# Editing a nanobody against a halobacterial winged-helix protein

The target is a winged-helix domain-containing protein from Halobacteria, possibly a single domain of it: MSEIDDVILEYFFDTGRKHDFQTVLPPKTIWYNLTNVLEVIDRSPATVRRRMQKLDEMGLLEQLETTGTYYRITEKGVRYVEGDLTREELSEPSD

The starting nanobody, numbered sequentially rather than by an antibody scheme: EVQLVESGGGVVQPGGSLRLSCVASRIDDGNFFMAWYRQTPGNQRDWLATIFRRSRTNYADSVKGRFTVSRDNAKNTVYLQMNSLRPEDTALYYCRDLSNGYWGQGTLVTVSS

Backbone model:
């Protein structure tokens, strides 16, 4: 887990799942809000995109099969943000 | 309405330490994703540290190793422990609820002999 992975997952959680719906967001939107609105990272858009791809591989995010590159947080990702995911479960393939 | 109140600022000599507190007015999940910033006159606010719901922490390079953020959920309080303070750490320090976007009023830290 990279330092910015937690910020990405918290953002998805706050914008959707804690309000009982899911947000679907592309990497550039995530990068812009984390950098300019929250001001909690200083990383390139490419870095954020790469981390979101990795979070998808880990089963914490999932990429939608739509036009464009869009992600949403998974139930495994929600458990991670809430602290309910064990280290062993984090390493497991999901989905 | 959520209110954030920072405290613990003051005047300290170079090399000294201070602990800032940020108390939130409510006890729901909004107090778990928080950050500290500082600002000098005429400059943009600088991000310093973030604490996440799972209690992991992130730090800006300028304060890594000197500042520590922590949380006491029972008191709805986030702390910023500042060690090895330097004159360039003189600033108005703010906490922010990153989930809801609320800012505190700020607490002044002055590092001077």
């Amino acid at each position: 887990m990279s330092e910015i992975d937690d910020v990405i997952l918290e953002y998805f959680f706050d914008t959707g799942r804690k309000h009982d719906f899911q947000t679907v967001l592309p990497p550039k939107t995530i990068w812009y809000n984390l950098t300019n609105v929250l001001e909690v990272i200083d990383r390139s858009p490419a870095t954020v995109r790469r981390r979101m791809q990795k979070l998808d591989e880990m089963g914490l995010l999932e990429q939608l099969e739509t036009t464009g590159t869009y992600y949403r947080i998974t139930e495994k990702g929600v458990r991670y943000v809430e602290g309910d995911l064990t280290r062993e479960e984090l390493s497991e393939p999901s989905d | 309405e959520v209110q954030l109140v920072e405290s613990g600022g003051g005047v300290v000599q170079p090399g000294g330490s201070l602990r800032l507190s940020c108390v939130a007015s409510r006890i729901d999940d909004g107090n778990f994703f928080m950050a500290w910033y500082r600002q000098t006159p005429g400059n943009q606010r600088d991000w310093l540290a973030t604490i996440f719901r799972r209690s992991r922490t992130n730090y800006a390079d300028s304060v890594k190793g000197r500042f520590t953020v922590s949380r006491d959920n029972a008191k709805n309080t986030v702390y910023l422990q500042m060690n090895s303070l330097r004159p360039e750490d003189t600033a108005l320090y703010y906490c922010r609820d990153l989930s809801n976007g609320y800012w505190g009023q700020g607490t002044l830290v002055t590092v001077s002999s």

Every structure and outcome here is a computed prediction, and no affinity has been measured.

## 1. What does R53K do in the binder's CDR2?

The modelled interaction gets weaker. Arginine forms salt bridges with target E10 and D14, lies against F13 and V81, and hydrogen-bonds to E10 through its backbone. Lysine keeps the charge but yields no reliable pose, suggesting that arginine's broad, flat tip matters.

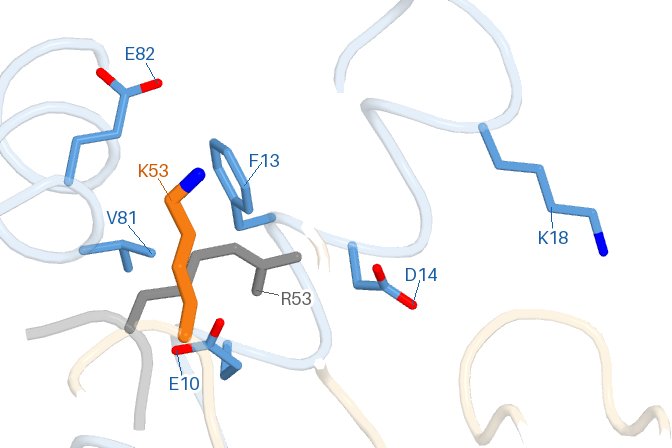
R53K near target E10, F13 and D14, with the old side chain gray, the new one orange and target residues blue. These views use one predicted model apiece and draw its polar contacts as dashes; the text counts only contacts that most of the models share.

## 2. How does R56M fare in the same loop?

It is inferior by the score. Arginine pairs with target D6 and hydrogen-bonds to Y80. Methionine offers length without charge or a hydrogen-bond donor, which may be why its complex is uncertain.

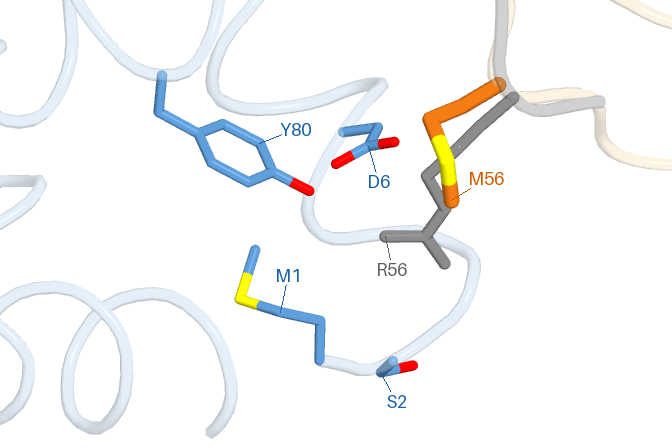
R56M beside target D6 and Y80.

## 3. What follows from S99Q in the binder's CDR3?

The modelled interaction becomes much weaker. Serine hydrogen-bonds to target D14. Glutamine is polar too, but may be too long for this spot, and no dependable pose emerges.

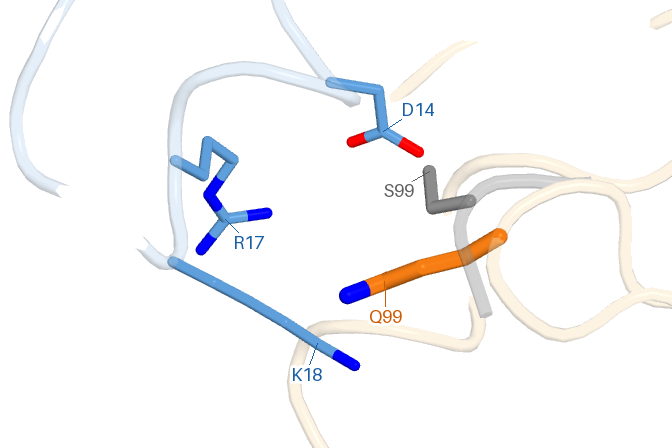
S99Q with target D14, R17 and K18.

## 4. What about L98F, next door in the binder?

This candidate scores as far inferior. Leucine makes a hydrophobic contact with target V40. A rigid ring might crowd that contact, though the placement is too uncertain to tell.

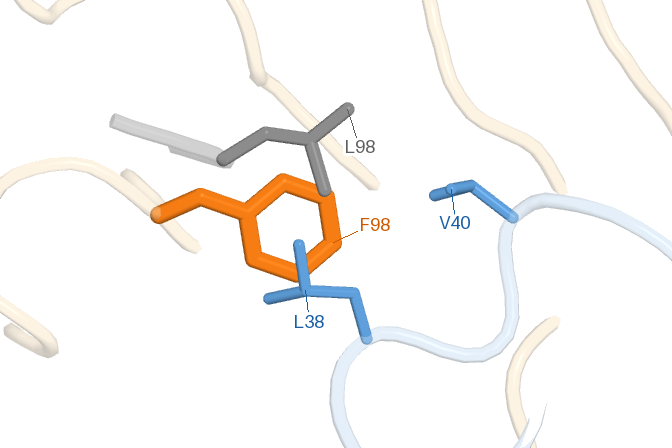
L98F near target L38 and V40.

## 5. How does the binder respond to S99K?

Its predicted interaction weakens sharply. Lysine could in principle replace serine's hydrogen bond to target D14 with a salt bridge, yet no convincing complex forms. As with glutamine, length may be the obstacle.

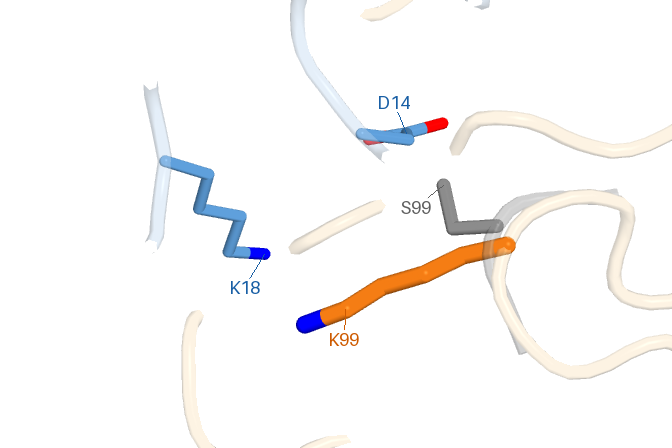
S99K beside target D14 and K18.

## 6. Where does L98V leave the binder?

The modelled interaction is weaker, and the pose unsettled. Valine remains hydrophobic but is shorter than leucine, so it may struggle to reach target V40.

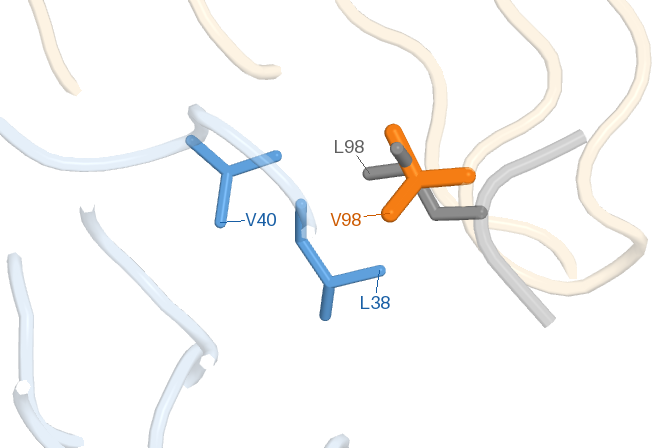
L98V with target L38 and V40.

## 7. And L98T, at the same binder position?

By the score it is greatly inferior, again without a trustworthy pose. Threonine resembles valine in shape but brings a hydroxyl to the hydrophobic contact with target V40. Together, these replacements suggest that both leucine's shape and its nonpolar character count.

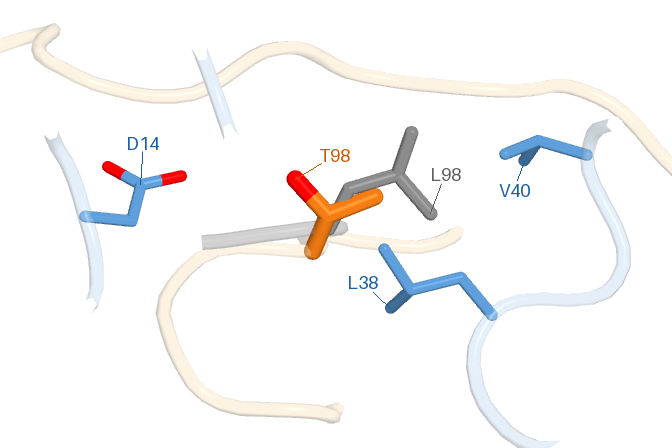
L98T laid onto the earlier design's pose, near target D14, L38 and V40.

## 8. What does N58S do in the binder's CDR2?

The modelled interaction gets stronger, and N58S enters the parent sequence. Asparagine and serine both rest against target E3, so the contacts alone do not explain the gain. A smaller side chain may sit more comfortably beside that helix.

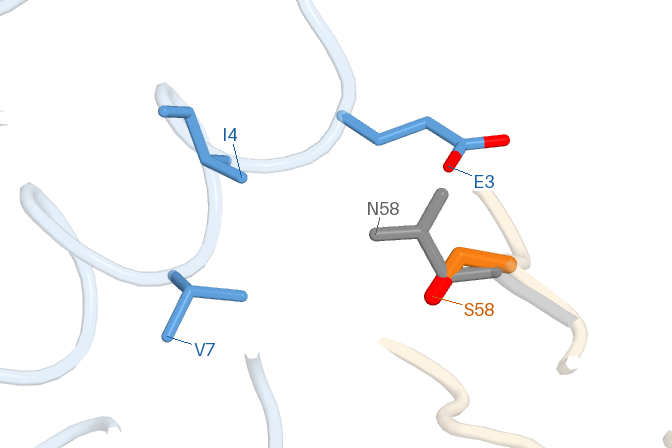
N58S near target E3, I4 and V7.

## 9. How does the binder take R53P?

The predicted interaction is far weaker, with no secure placement. Proline cannot reproduce arginine's salt bridges to target E10 and D14 or its reach to F13 and V81. It also lacks a backbone NH, which probably costs the hydrogen bond to E10.

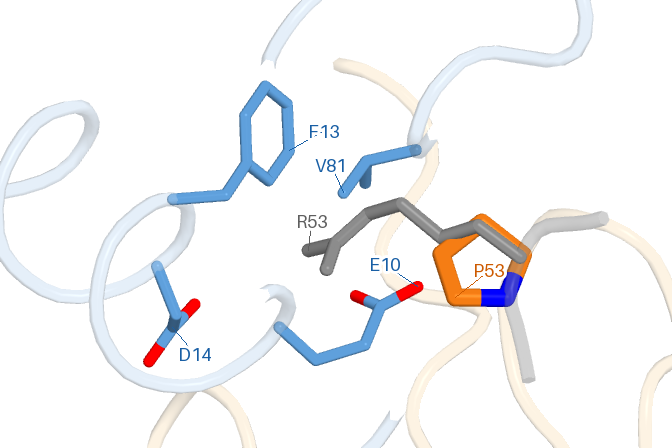
R53P with target E10, F13, D14 and V81.

## 10. What comes of F33W in the binder's CDR1?

This candidate is superior by the score, so F33W joins N58S in the parent sequence. Phenylalanine touches target E10. Tryptophan keeps that contact, extends to V7 and L38, and hydrogen-bonds to D14. A larger ring with an NH donor seems well suited to this mixed hydrophobic and acidic patch.

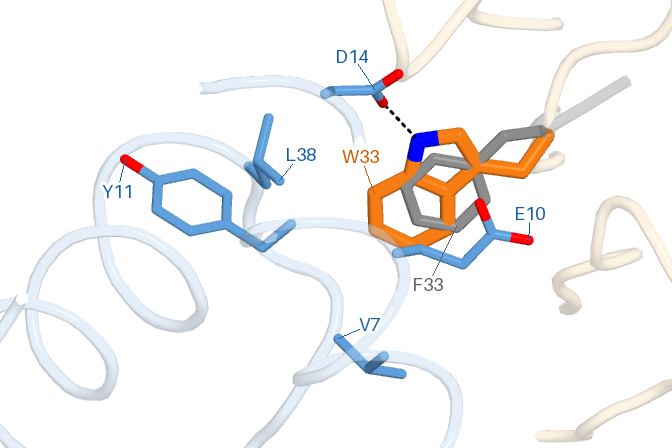
F33W among target V7, E10, Y11, D14 and L38.

## 11. What happens with F52L in the binder's CDR2?

The modelled interaction weakens greatly. Leucine meets target D6, V7 and E10, just as phenylalanine does. Elsewhere, however, binder W33 loses target V7, binder Y37 loses target E39, and binder R56 no longer hydrogen-bonds to target Y80. The ring may help position its neighbours.

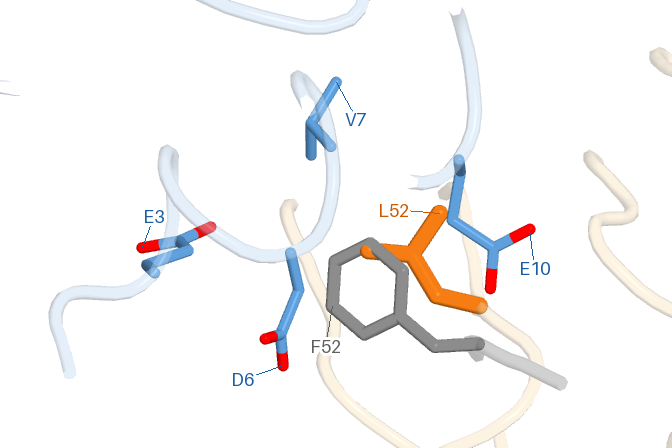
F52L near target E3, D6, V7 and E10.

## 12. What is the effect of F32E in the binder's CDR1?

The candidate is far inferior by the score, although neither residue consistently touches the target. Binder W47 and R56 gain contacts with target I41 and Y80, respectively. But binder W33 loses target L38, binder F52 loses target D6, and binder R53 loses its backbone bond to target E10. Perhaps phenylalanine supports the loop, or the acidic target disfavors added negative charge.

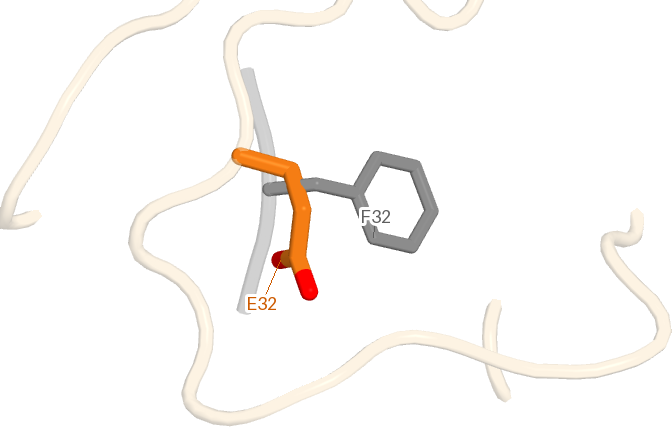
F32E with the old binder laid onto the new pose, and no target residue close enough to draw.

## 13. How does R56P fare in the binder?

A much weaker interaction is predicted. Proline only grazes target D6, giving up arginine's salt bridge there and its hydrogen bond to Y80. Binder W33 gains target Y11 but loses its bond to D14. The hydrogen bond from binder S58 to target E3 also goes, as does binder Y37's contact with target E39. Proline may distort the loop besides removing the charge.

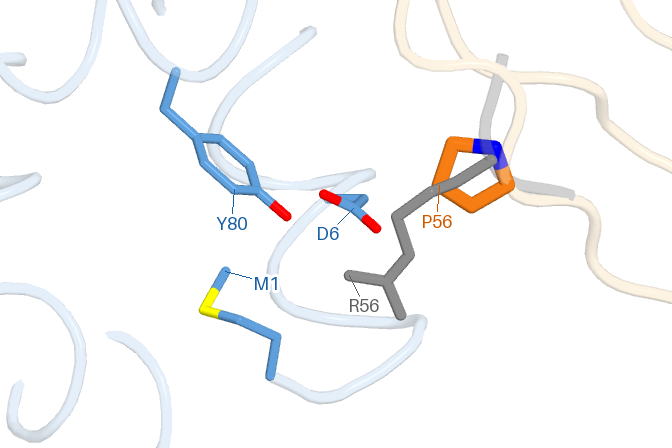
R56P with target M1, D6 and Y80.

## 14. What does S99K do in the current parent sequence?

Again the modelled interaction gets much weaker. Serine's bond to target D14 disappears, and lysine finds no lasting partner. Binder W33 and Y37 gain contacts, but binder R53 loses target V81 and its backbone bond to E10, while binder R54 loses its bond to the target's Y80 backbone. The longer side chain appears to shift the interface.

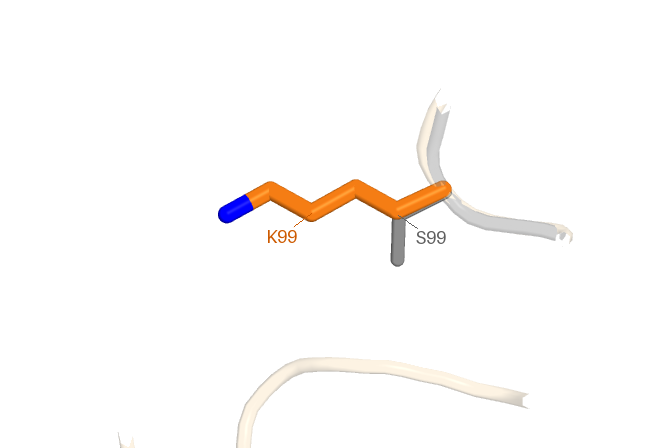
S99K with the old binder laid onto the new pose, and no target residue near enough to show.

## 15. What follows from R54A in the binder's CDR2?

The modelled interaction strengthens, and the parent sequence takes on R54A. Arginine lies against target Y80 and hydrogen-bonds to its side chain and backbone, whereas alanine only brushes Y80 through G83. Binder R56 now takes over the backbone bond and settles against Y80. The arginines may have been competing for one site.

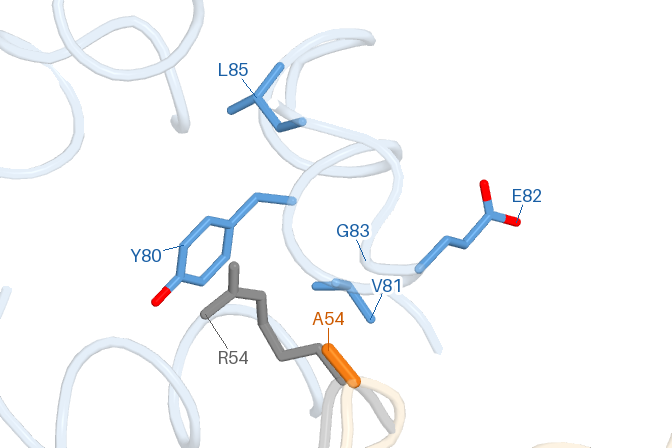
R54A near target Y80, V81, E82 and G83.

## 16. Where does R53N leave the binder?

It scores as far inferior, and its pose is unreliable. Short, neutral asparagine cannot form arginine's salt bridges to target E10 and D14, and is unlikely to cover F13 and V81 as well.

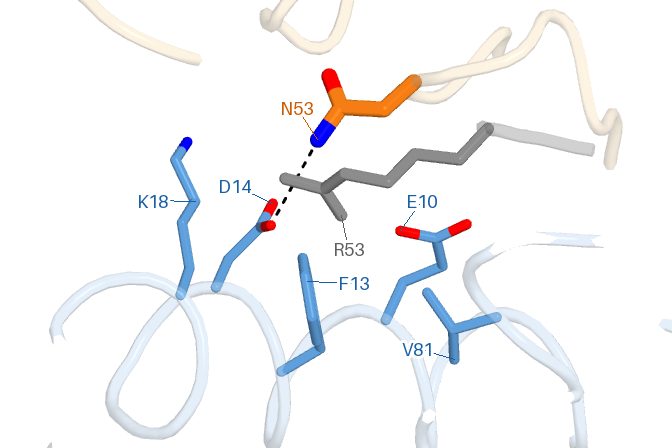
R53N with target E10, F13, D14 and V81.

## 17. What does S58A do to the binder?

The modelled interaction is about the same, and the parent sequence keeps serine. Alanine still touches target E3 but cannot make serine's hydrogen bond to it. That bond apparently adds little, so small size may better explain serine's advantage over asparagine.

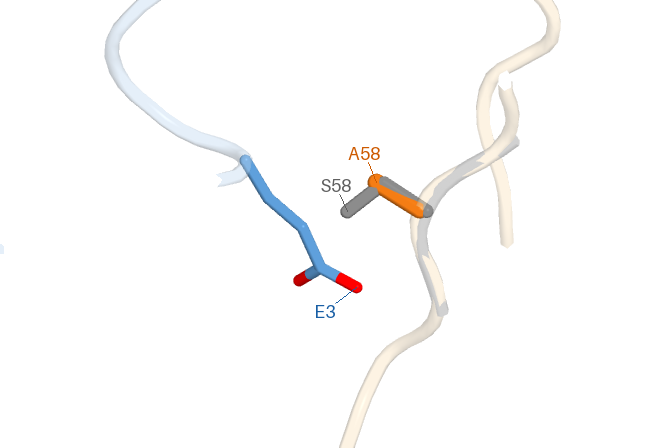
S58A beside target E3.

## 18. How does the binder respond to F52K?

The predicted interaction becomes far weaker, with no well-defined pose. Phenylalanine covers target D6, V7 and E10. Lysine might seem to complement those acids, but this position probably needs a flat, nonpolar surface more than a charge.

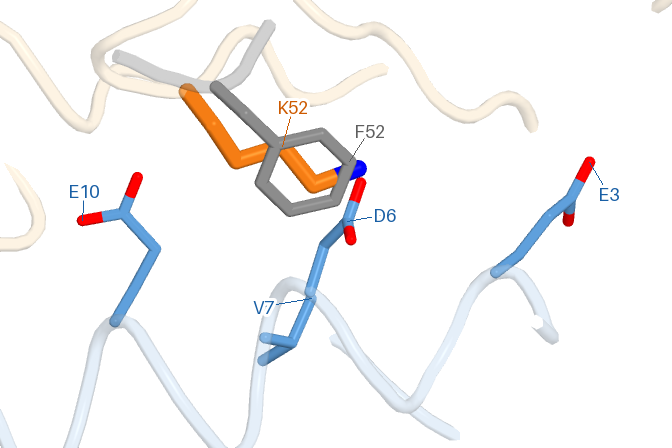
F52K near target E3, D6, V7 and E10.

## 19. What does F52L do with R54A in the parent sequence?

It remains greatly inferior by the score. Leucine again preserves contact with target D6, V7 and E10. Binder W47 gains target E39, and binder W33 now leans on target Y11 and D14, but loses V7 and its hydrogen bond to D14. Binder R56 loses its salt bridge to target D6. Once more, the ring seems to organize the residues around it.

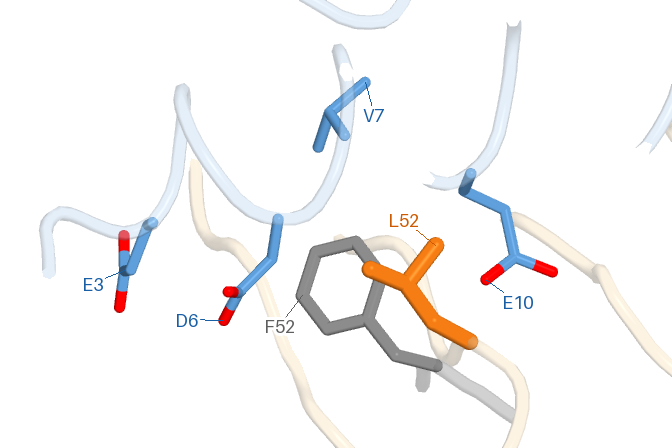
F52L with target E3, D6, V7 and E10.

## What does this target want from a binder?

The best design carries F33W, R54A and N58S. It has a confidently predicted interface and is far superior to the start by the score.

Its sequence is: EVQLVESGGGVVQPGGSLRLSCVASRIDDGNFWMAWYRQTPGNQRDWLATIFRASRTSYADSVKGRFTVSRDNAKNTVYLQMNSLRPEDTALYYCRDLSNGYWGQGTLVTVSS

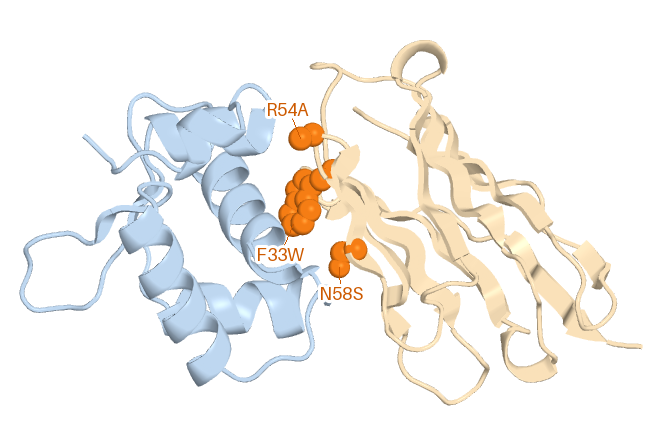
The whole final complex, with the target pale blue, the binder pale orange and the side chains that differ from the start as orange spheres.

The predictions favor aromatic rings and arginines against the target's acidic helix. Binder W33 spans target V7, E10 and L38 and hydrogen-bonds to D14, while binder F52 covers target D6, V7 and E10. Arginine is preferred at binder 53, for target E10, D14, F13 and V81, and at binder 56, for target D6 and Y80.

Small residues are favored nearby in the binder: alanine at 54, serine or alanine at 58, and serine at 99, where it bonds to target D14. Binder 98 does best with leucine against target V40. Binder Y37, R45, W47 and R96 complete the interface along target V37 to V40, though no edit tests them.

In the binder, the predictions argue against replacing R53, R56, F52 or L98, lengthening S99, or putting glutamate at 32 despite its lack of steady contact. Positive charge alone is not enough, since lysine scores poorly at 52, 53 and 99.